The site to be bound on the ferredoxin subunit of bacterial naphthalene 1,2-dioxygenase mixes two kinds of chemistry. Aspartates and glutamates, which are costly to remove from water without a polar partner, lie among tyrosine, proline and leucine side chains that offer nonpolar surface. A nanobody has to accommodate both. All structures here are modelled, and every effect on binding is a computed judgement of the interface, not a measurement.

Target sequence: MNWTRIAKVADVGDDEGMPFNLDGKELALFRSDGEFFATDNVCTHQYALLSDGYVEDGCVECPLHQAQFDLRTGEAKCAPATQPIRVYPIKVEEDDIYVAIE

Starting nanobody: QVQLVESGGGLVQAGGSLRLSCAASGRTSSIKTAGWFRQAPGKEREFVAAILYSKERTYYADSVKGRFTISRDNAKNTVYLQMNSLKPEDTAVYYCAARANKPGISANPGRYDYWGQGTQVTVSS

Predicted structure:
């Protein structure tokens, strides 16, 4: 795995998302219950950014269409979402956050 | 807590413009997201537009995108909806809504904590 430093822990608030780009990919970093997650940022329903959505209990809701995704697995929780989002390995060392997109 | 009061509604001809205002009072520093919803007779309340305060990010329903603009004036604790190129199908009661304490944009009215009483917008053909 090729780990890339993308942010500091202090950059991401509780129950909040932060967009970032890495190698031409639009990605999102989330914090929920003290744990960090990395996902694709474009909702499977187009033109909405998951980093702007509502985060609760390890899930994110798309801003426009109420689709919900599990941040750990990427799986869609209910309609209208039917396709999962991609999730990426993440680690925290000291106060730095790393992601591996392969 | 937070009180929201809408103003600026009225009767306008198709193709015209209106600007709605939503004045917030009370514990306004707790507000993280503000939005506009509308409800036509016999229909469910539907999402129109929202703004996420921390990032100044805006989202619009497809039916109003390019015609409506949401904005805010933090000093006045007021959120605006500029409605241009109005159509008869925009006729509805427009509600201001606010979400406190947690950030995030949602088109789901159930995610909003505070609501105004609404202002009528009528667009004649």
């Amino acid at each position: 795995m090729n780990w890339t430093r993308i942010a500091k822990v202090a950059d991401v608030g509780d129950d909040e998302g932060m967009p970032f780009n890495l190698d031409g990919k639009e990605l999102a970093l989330f914090r929920s219950d003290g744990e960090f997650f990395a996902t694709d940022n474009v909702c499977t329903h187009q033109y909405a950014l998951l980093s702007d959505g509502y985060v609760e209990d390890g899930c994110v809701e798309c801003p426009l269409h109420q689709a919900q995704f599990d941040l750990r697995t990427g799986e869609a929780k209910c309609a209208p979402a039917t396709q999962p989002i991609r999730v990426y390995p993440i680690k925290v060392e000291e106060d730095d956050i790393y992601v591996a997109i392969e | 807590q937070v009180q929201l009061v809408e103003s600026g509604g009225g009767l306008v001809q198709a193709g015209g413009s209106l600007r709605l205002s939503c004045a917030a009072s009370g514990r306004t520093s707790s507000i993280k997201t503000a939005g506009w919803f509308r409800q036509a007779p016999g229909k469910e309340r539907e999402f129109v537009a929202a703004i996420l305060y921390s990032k100044e990010r805006t989202y619009y329903a497809d039916s109003v995108k390019g015609r409506f603009t949401i904005s805010r004036d933090n000093a006045k604790n007021t959120v605006y909806l500029q409605m241009n190129s109005l159509k008869p199908e925009d006729t509805a009661v427009y509600y201001c809504a606010a979400r406190a304490n947690k950030p995030g944009i949602s088109a789901n009215p159930g995610r909003y904590d505070y609501w105004g009483q609404g202002t009528q917008v009528t667009v004649s053909s």

Residues are numbered sequentially along each chain, not by an antibody scheme. Substitutions are always in the binder, and each design is compared with the parent sequence, the best one so far.

## Design 1: positions 102, 105 and 106

Is Lys102Arg + Ile105Glu + Ser106Ala enhancing, neutral or detrimental for affinity?

Prediction: Strongly detrimental. In the parent's CDR3, Lys102 forms a salt bridge with target Asp15, Ile105 rests on target Pro63, and Ser106 hydrogen-bonds to target Glu61. The variant cannot be placed reliably, so its contacts are unknown. Adding a carboxylate near an acidic surface and removing a hydroxyl are both plausible costs, but neither is tested alone. The parent stays.

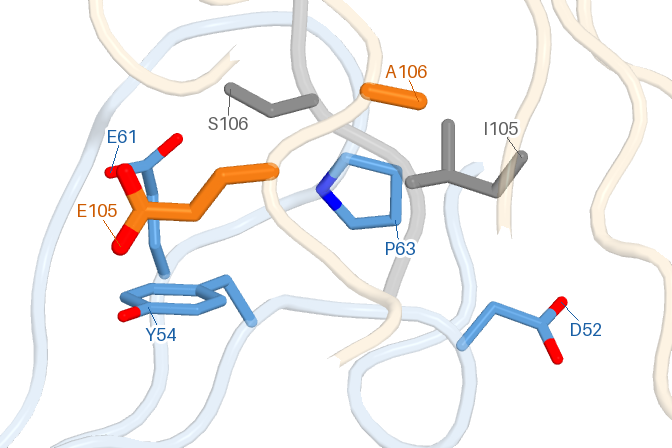
Ile105Glu + Ser106Ala laid onto the parent's pose near target Asp52, Glu61 and Pro63, with old side chains gray, new ones orange and target residues blue. These views use one predicted model apiece and draw its polar contacts as dashes; only those that persist from model to model count as bonds in the text.

## Design 2: positions 55, 102 and 107

Would Lys55Arg + Lys102Arg + Ala107Ser count as affinity maturation?

Prediction: Yes, affinity improves. In CDR2, Arg55 keeps lysine's salt bridge to target Asp52 and its hydrogen bonds to the backbone of Gly17 and Ser51, while adding packing on Pro19. In CDR3, Arg102 gives up packing on target Tyr54 but pairs with Glu56 as well as Asp15. Ser107 adds a hydrogen bond to the backbone of target Leu64, and binder Leu52 now meets target Asp52.

Arginine's broad, flat guanidinium can both pack and span neighbouring acids, which may help, although the credit belongs to the set. All three substitutions are carried forward.

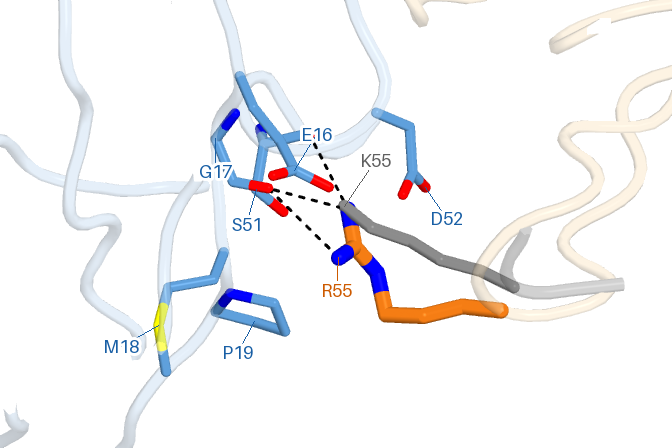
Lys55Arg with target Gly17, Pro19, Ser51 and Asp52.

## Design 3: positions 99, 106 and 107

Would the nanobody bind better or worse after Arg99Ile + Ser106His + Ser107Asn?

Prediction: Much worse. The parent's Arg99 lies against target Tyr54, while Ser106 and Ser107 hydrogen-bond to target Glu61 and the Pro63–Leu64 backbone. No dependable pose emerges for the variant. Larger side chains may crowd the serine positions, but that is only an inference. The parent is retained.

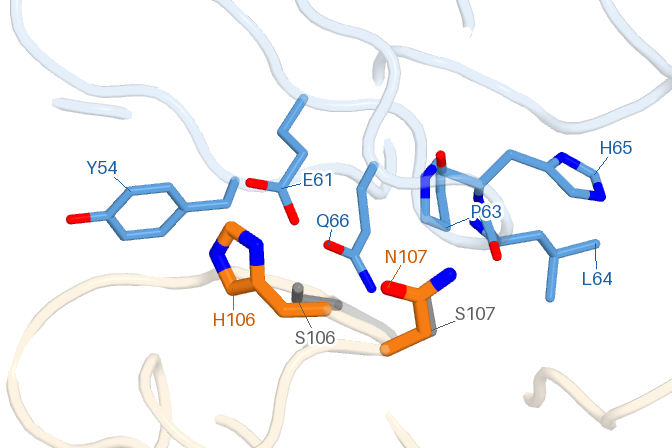
Ser106His + Ser107Asn laid onto the parent's pose beside target Glu61, Pro63 and Leu64.

## Design 4: position 111

What happens to binding in the Arg111Phe variant?

Prediction: It likely falls sharply. Arg111 in CDR3 packs against target Tyr54 and forms salt bridges with Glu56 and Glu61. Phenylalanine keeps only the packing, and binder Arg102 also loses its pairing with Glu56. A wholly nonpolar ring probably makes a poor neighbour for these carboxylates. The substitution is dropped.

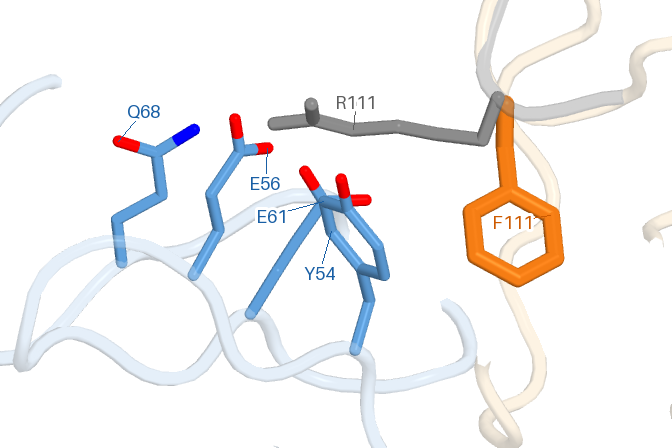
Arg111Phe with target Tyr54, Glu56 and Glu61.

## Design 5: position 57

How should Arg57Leu be classified: enhancing, neutral or detrimental?

Prediction: Detrimental. Arg57 in CDR2 lies along target Asp52 and forms a salt bridge with it, whereas leucine only grazes it. Packing also disappears between binder Leu52 and target Asp52, and between binder Arg102 and target Asp15. Leucine offers the carboxylate no polar partner, which may account for the loss. The parent stands.

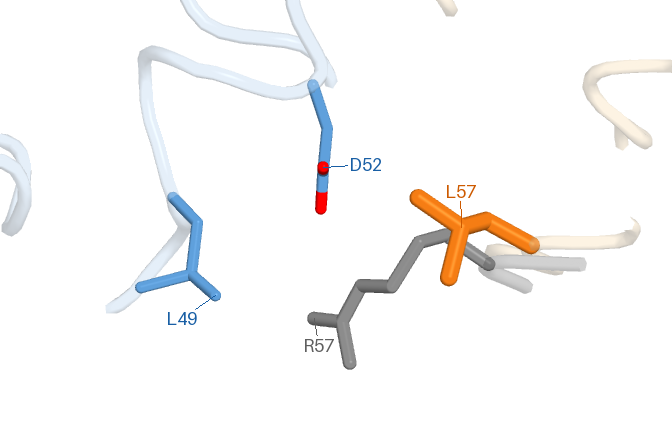
Arg57Leu beside target Leu49 and Asp52.

## Design 6: positions 57, 105 and 111

Is Arg57Lys + Ile105Val + Arg111Ile an affinity-maturing change?

Prediction: No, it erodes affinity. Lys57 touches target Asp52 without forming arginine's salt bridge. Val105 preserves isoleucine's backbone hydrogen bond to Asp52 and its packing on Pro63. Ile111 stays on target Tyr54 but cannot pair with Glu56 or Glu61. The lost polar contacts at 57 and 111 are the likelier causes, though their shares cannot be separated. None is kept.

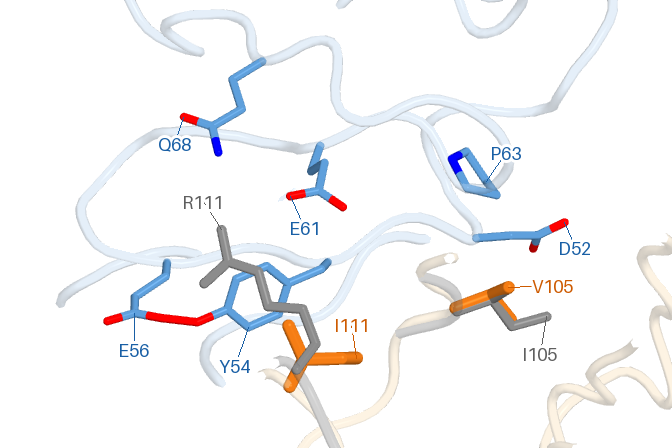
Ile105Val + Arg111Ile with target Asp52, Tyr54, Glu56, Glu61 and Pro63.

## Design 7: positions 105 and 111

Does the nanobody bind better or worse with Ile105Val + Arg111His?

Prediction: Neither, it should be similar. Val105 again reproduces isoleucine's contacts. His111 packs on target Tyr54 without the salt bridges to Glu56 and Glu61. Binder Arg102 also loses Glu56, while Arg57 gains packing on target Leu49.

These are the same salt bridges lost with phenylalanine, so their absence cannot fully explain that result. Perhaps a polar ring is easier to tolerate beside glutamates. With no predicted gain, the parent remains.

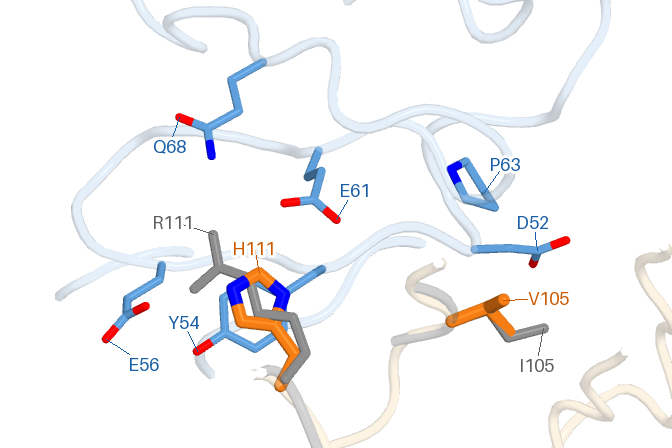
Ile105Val + Arg111His with target Tyr54, Glu56, Glu61 and Pro63.

## Design 8: position 103

What does Pro103Asn do to binding?

Prediction: Binding likely goes down. Pro103 in CDR3 packs on target Glu16. Asparagine keeps that contact and adds a hydrogen bond, but binder Arg102 stops packing on target Asp15. Proline restricts its own backbone, and that restraint on the loop may be worth more than the new bond. Proline stays.

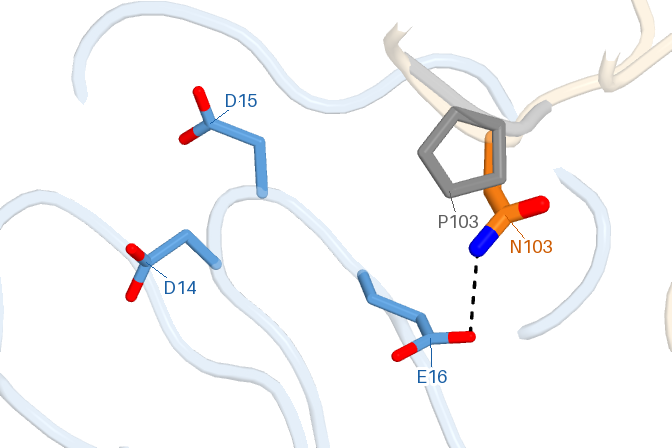
Pro103Asn near target Asp14, Asp15 and Glu16.

## Design 9: position 107

Is the effect of Ser107Tyr enhancing, neutral or detrimental?

Prediction: Detrimental. Tyrosine keeps the backbone hydrogen bond to target Pro63 and extends the packing from Leu64 to His65 and Gln66. However, serine's hydrogen bond to the Leu64 backbone goes, as does the contact of binder Asn108 with Gln66. The ring seems to gain surface at the expense of existing interactions. It is not carried forward.

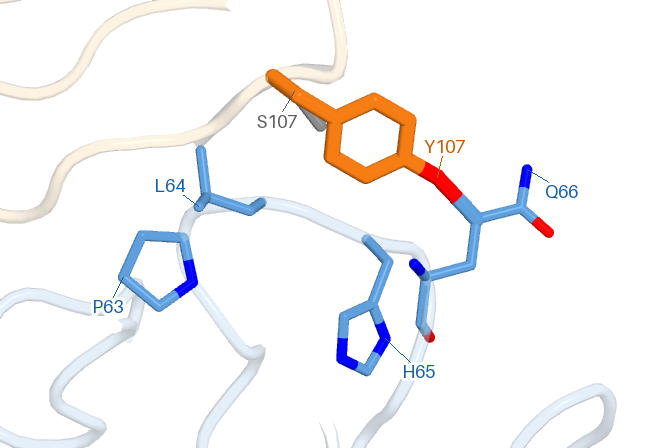
Ser107Tyr along target Pro63, Leu64, His65 and Gln66.

## Design 10: positions 57 and 99

Would Arg57Ser + Arg99Ile mature the interface?

Prediction: Yes, affinity rises. Ser57 replaces the salt bridge to target Asp52 with a hydrogen bond, and Ile99 packs on target Tyr54 as arginine did. Binder Ile105 gains a backbone hydrogen bond to Tyr54, although Ser107 no longer packs on target Leu64.

Unlike leucine or lysine at 57, serine bonds to the aspartate in the model, suggesting that a well-placed donor can stand in for charge. The gain cannot be assigned to either substitution, but it shows that Ile99, also present in Design 3, can be accommodated. Both enter the parent sequence.

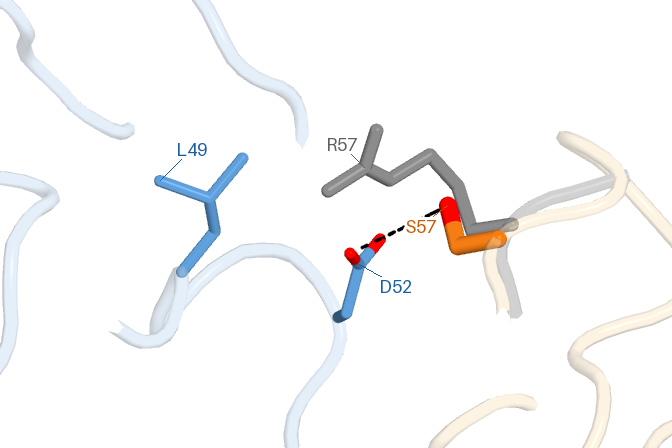
Arg57Ser beside target Leu49 and Asp52.

## Design 11: positions 102 and 111

Is binding better or worse after Arg102Phe + Arg111Val?

Prediction: Far worse. In this parent, Arg102 packs on target Asp15 and Tyr54 and forms a salt bridge with Asp15. Phenylalanine scarcely reaches either. Val111 retains packing on Tyr54 but abandons Glu56 and Glu61. Together the substitutions strip positive charge from a loop facing several acids, the probable cause of the decline. Both arginines stay.

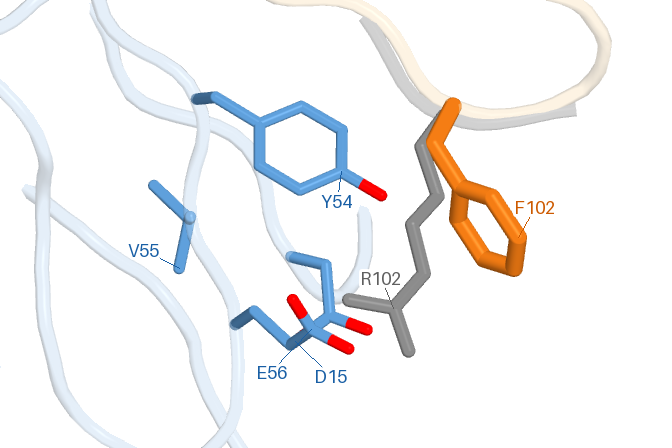
Arg102Phe with target Asp15, Tyr54 and Glu56.

## Design 12: positions 52, 55 and 108

What happens to binding with Leu52Val + Arg55His + Asn108Thr?

Prediction: It likely drops steeply. The shorter Val52 loses leucine's contact with target Asp52. His55 hydrogen-bonds to that aspartate but gives up arginine's salt bridge, its packing on Pro19 and its bonds to the Gly17 and Ser51 backbone. Thr108 keeps the contact with target Gln66 and adds a hydrogen bond to Glu61, apparently too little to offset the shortened reach of CDR2. The parent is unchanged.

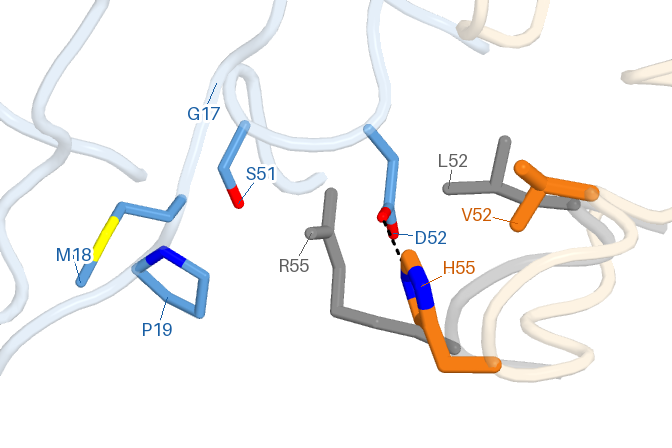
Leu52Val + Arg55His with target Gly17, Pro19, Ser51 and Asp52.

## Design 13: positions 59, 107 and 108

Does Tyr59Arg + Ser107Ile + Asn108Ser rate as enhancing, neutral or detrimental?

Prediction: Severely detrimental. Tyr59 in CDR2 packs against target Ala48, Asp52, Pro63 and Leu64 while hydrogen-bonding to Asp52 and the Leu49 backbone. Arginine forms a salt bridge with Asp52 and touches Leu49 and Leu64, but loses Ala48, Pro63 and the backbone bond. Ile107 trades serine's bond to the Leu64 backbone for packing on Leu64, His65 and Gln66, and Ser108 makes only glancing contact.

Added charge may be a poor exchange for tyrosine's fit, though the other substitutions could contribute. All are discarded.

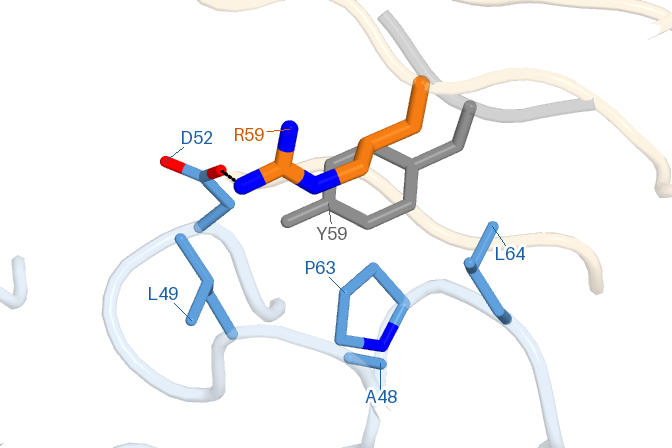
Tyr59Arg among target Ala48, Leu49, Asp52, Pro63 and Leu64.

## Design 14: position 33

Would Thr33Val be considered affinity-maturing?

Prediction: Yes, it raises affinity. Neither threonine nor valine at this CDR1 position makes a lasting contact with the target, so direct contacts do not explain the result. Elsewhere, binder Arg102 gains packing on target Glu56, and binder Ser106 on target Tyr54. Exchanging a hydroxyl for a methyl group may subtly alter how CDR3 is supported. Val33 joins the parent sequence.

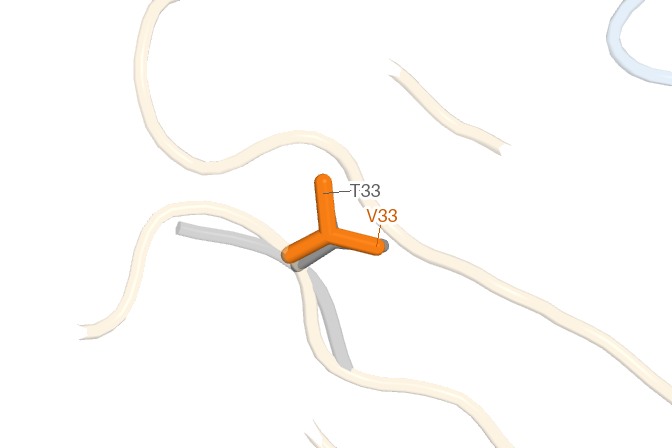
Thr33Val, with no target residue close enough to be drawn.

## Design 15: position 103

Would Pro103Asp make the nanobody bind better or worse?

Prediction: Worse, apparently. Where proline packs on target Glu16, aspartate sets a negative charge beside it, and binder Arg102 loses its packing on target Glu56. Repulsion is a likely cost, but neutral asparagine is also unfavorable here, so losing proline's rigidity may matter in both cases. The parent holds.

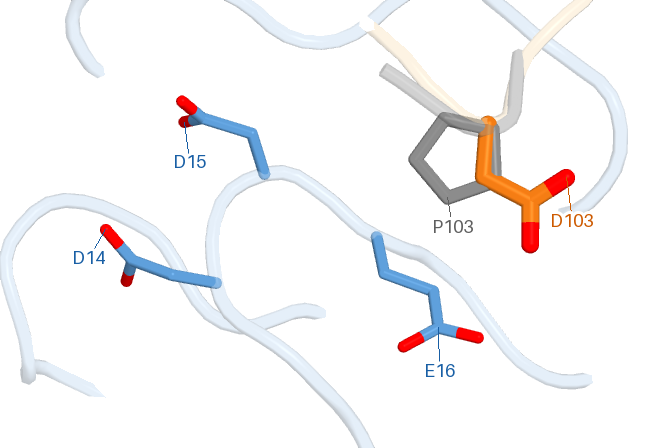
Pro103Asp near target Asp14, Asp15 and Glu16.

## Design 16: positions 104 and 105

How does binding respond to Gly104Leu + Ile105Tyr?

Prediction: It likely falls a long way. Gly104 skims target Asp52, Gly53 and Tyr54, and the Ile105 backbone hydrogen-bonds to Asp52 and Tyr54. The model finds no trustworthy arrangement for the variant. Such a close backbone approach probably leaves little room for bulk, although either substitution could be responsible. Neither is adopted.

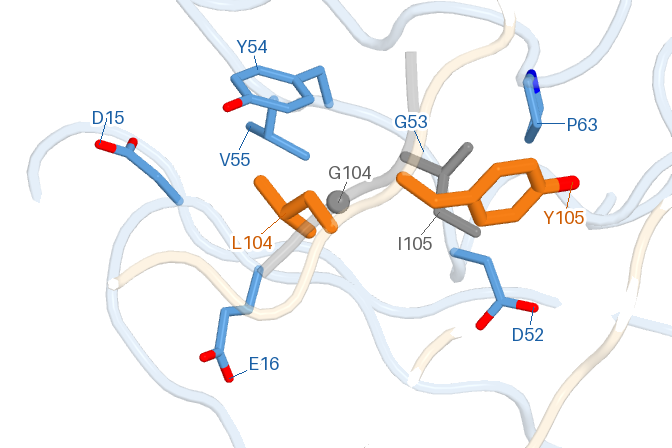
Gly104Leu + Ile105Tyr with target Asp52, Gly53, Tyr54 and Pro63.

## Design 17: position 105

Is Ile105Pro enhancing, neutral or detrimental at the interface?

Prediction: Strongly detrimental. Proline still packs on target Pro63, but the backbone hydrogen bonds to Asp52 and Tyr54 give way to one with Leu64, and the pose shifts. Binder Arg55 and Tyr59 lose their bonds to the backbone of target Ser51 and Leu49 respectively, and Ile99 leaves Tyr54. New packing, including binder Phe47 on target Leu64, does not appear to compensate. Proline lacks a backbone NH, which plausibly disrupts the original pairing. Isoleucine stays.

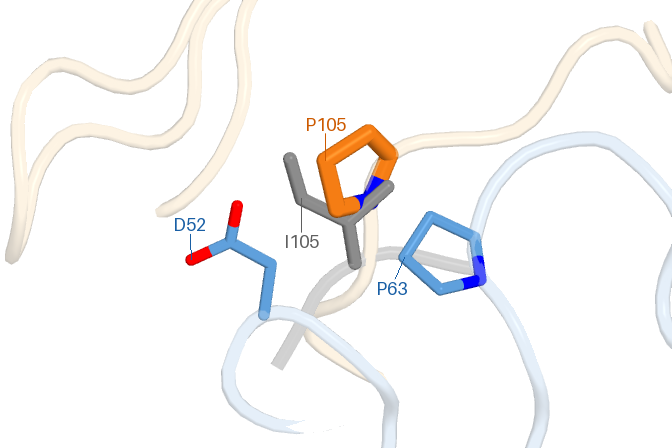
Ile105Pro with target Asp52 and Pro63.

## What this target asks of a binder

The best sequence overall is Design 14, carrying Thr33Val + Lys55Arg + Arg57Ser + Arg99Ile + Lys102Arg + Ala107Ser. It is predicted to bind far better than the starting nanobody, and its interface is modelled with confidence.

Final nanobody: QVQLVESGGGLVQAGGSLRLSCAASGRTSSIKVAGWFRQAPGKEREFVAAILYSRESTYYADSVKGRFTISRDNAKNTVYLQMNSLKPEDTAVYYCAAIANRPGISSNPGRYDYWGQGTQVTVSS

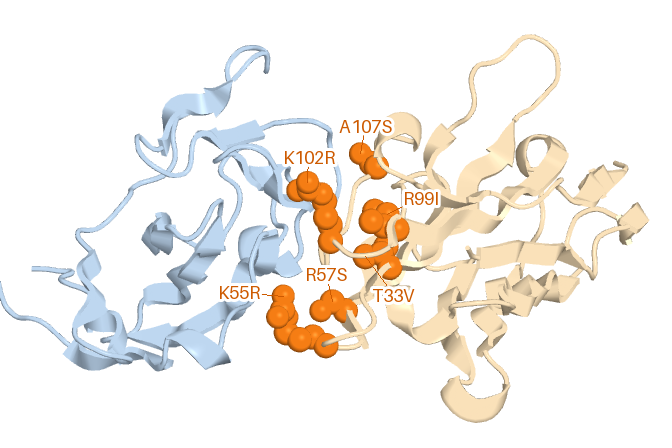
The final complex, with the target pale blue, the binder pale orange and side chains that differ from the start as orange spheres.

Around target Asp52, the predictions favor a CDR2 with Leu52 for packing, Arg55 for charge and reach, Ser57 as a small hydrogen-bond donor, and Tyr59 to combine polar bonds with nonpolar cover. In CDR3 they favor Arg102 toward target Asp15 and Glu56, Arg111 toward Glu56 and Glu61, and Ile99 against Tyr54. Histidine at 111 appears tolerable, at least alongside Val105.

Between these charged anchors, the preferred loop has a rigid Pro103, a minimal Gly104, and a branched aliphatic residue at 105 whose backbone can pair with the target. Small serines suit 106 and 107, Asn108 meets target Gln66, and Val33 seems to help indirectly. Several of these preferences rest on combined substitutions and are less certain individually.

The predictions disfavor nonpolar replacements at 57, 102 and 111, added negative charge at 103 or 105, extra bulk from 104 to 107, and proline at 105.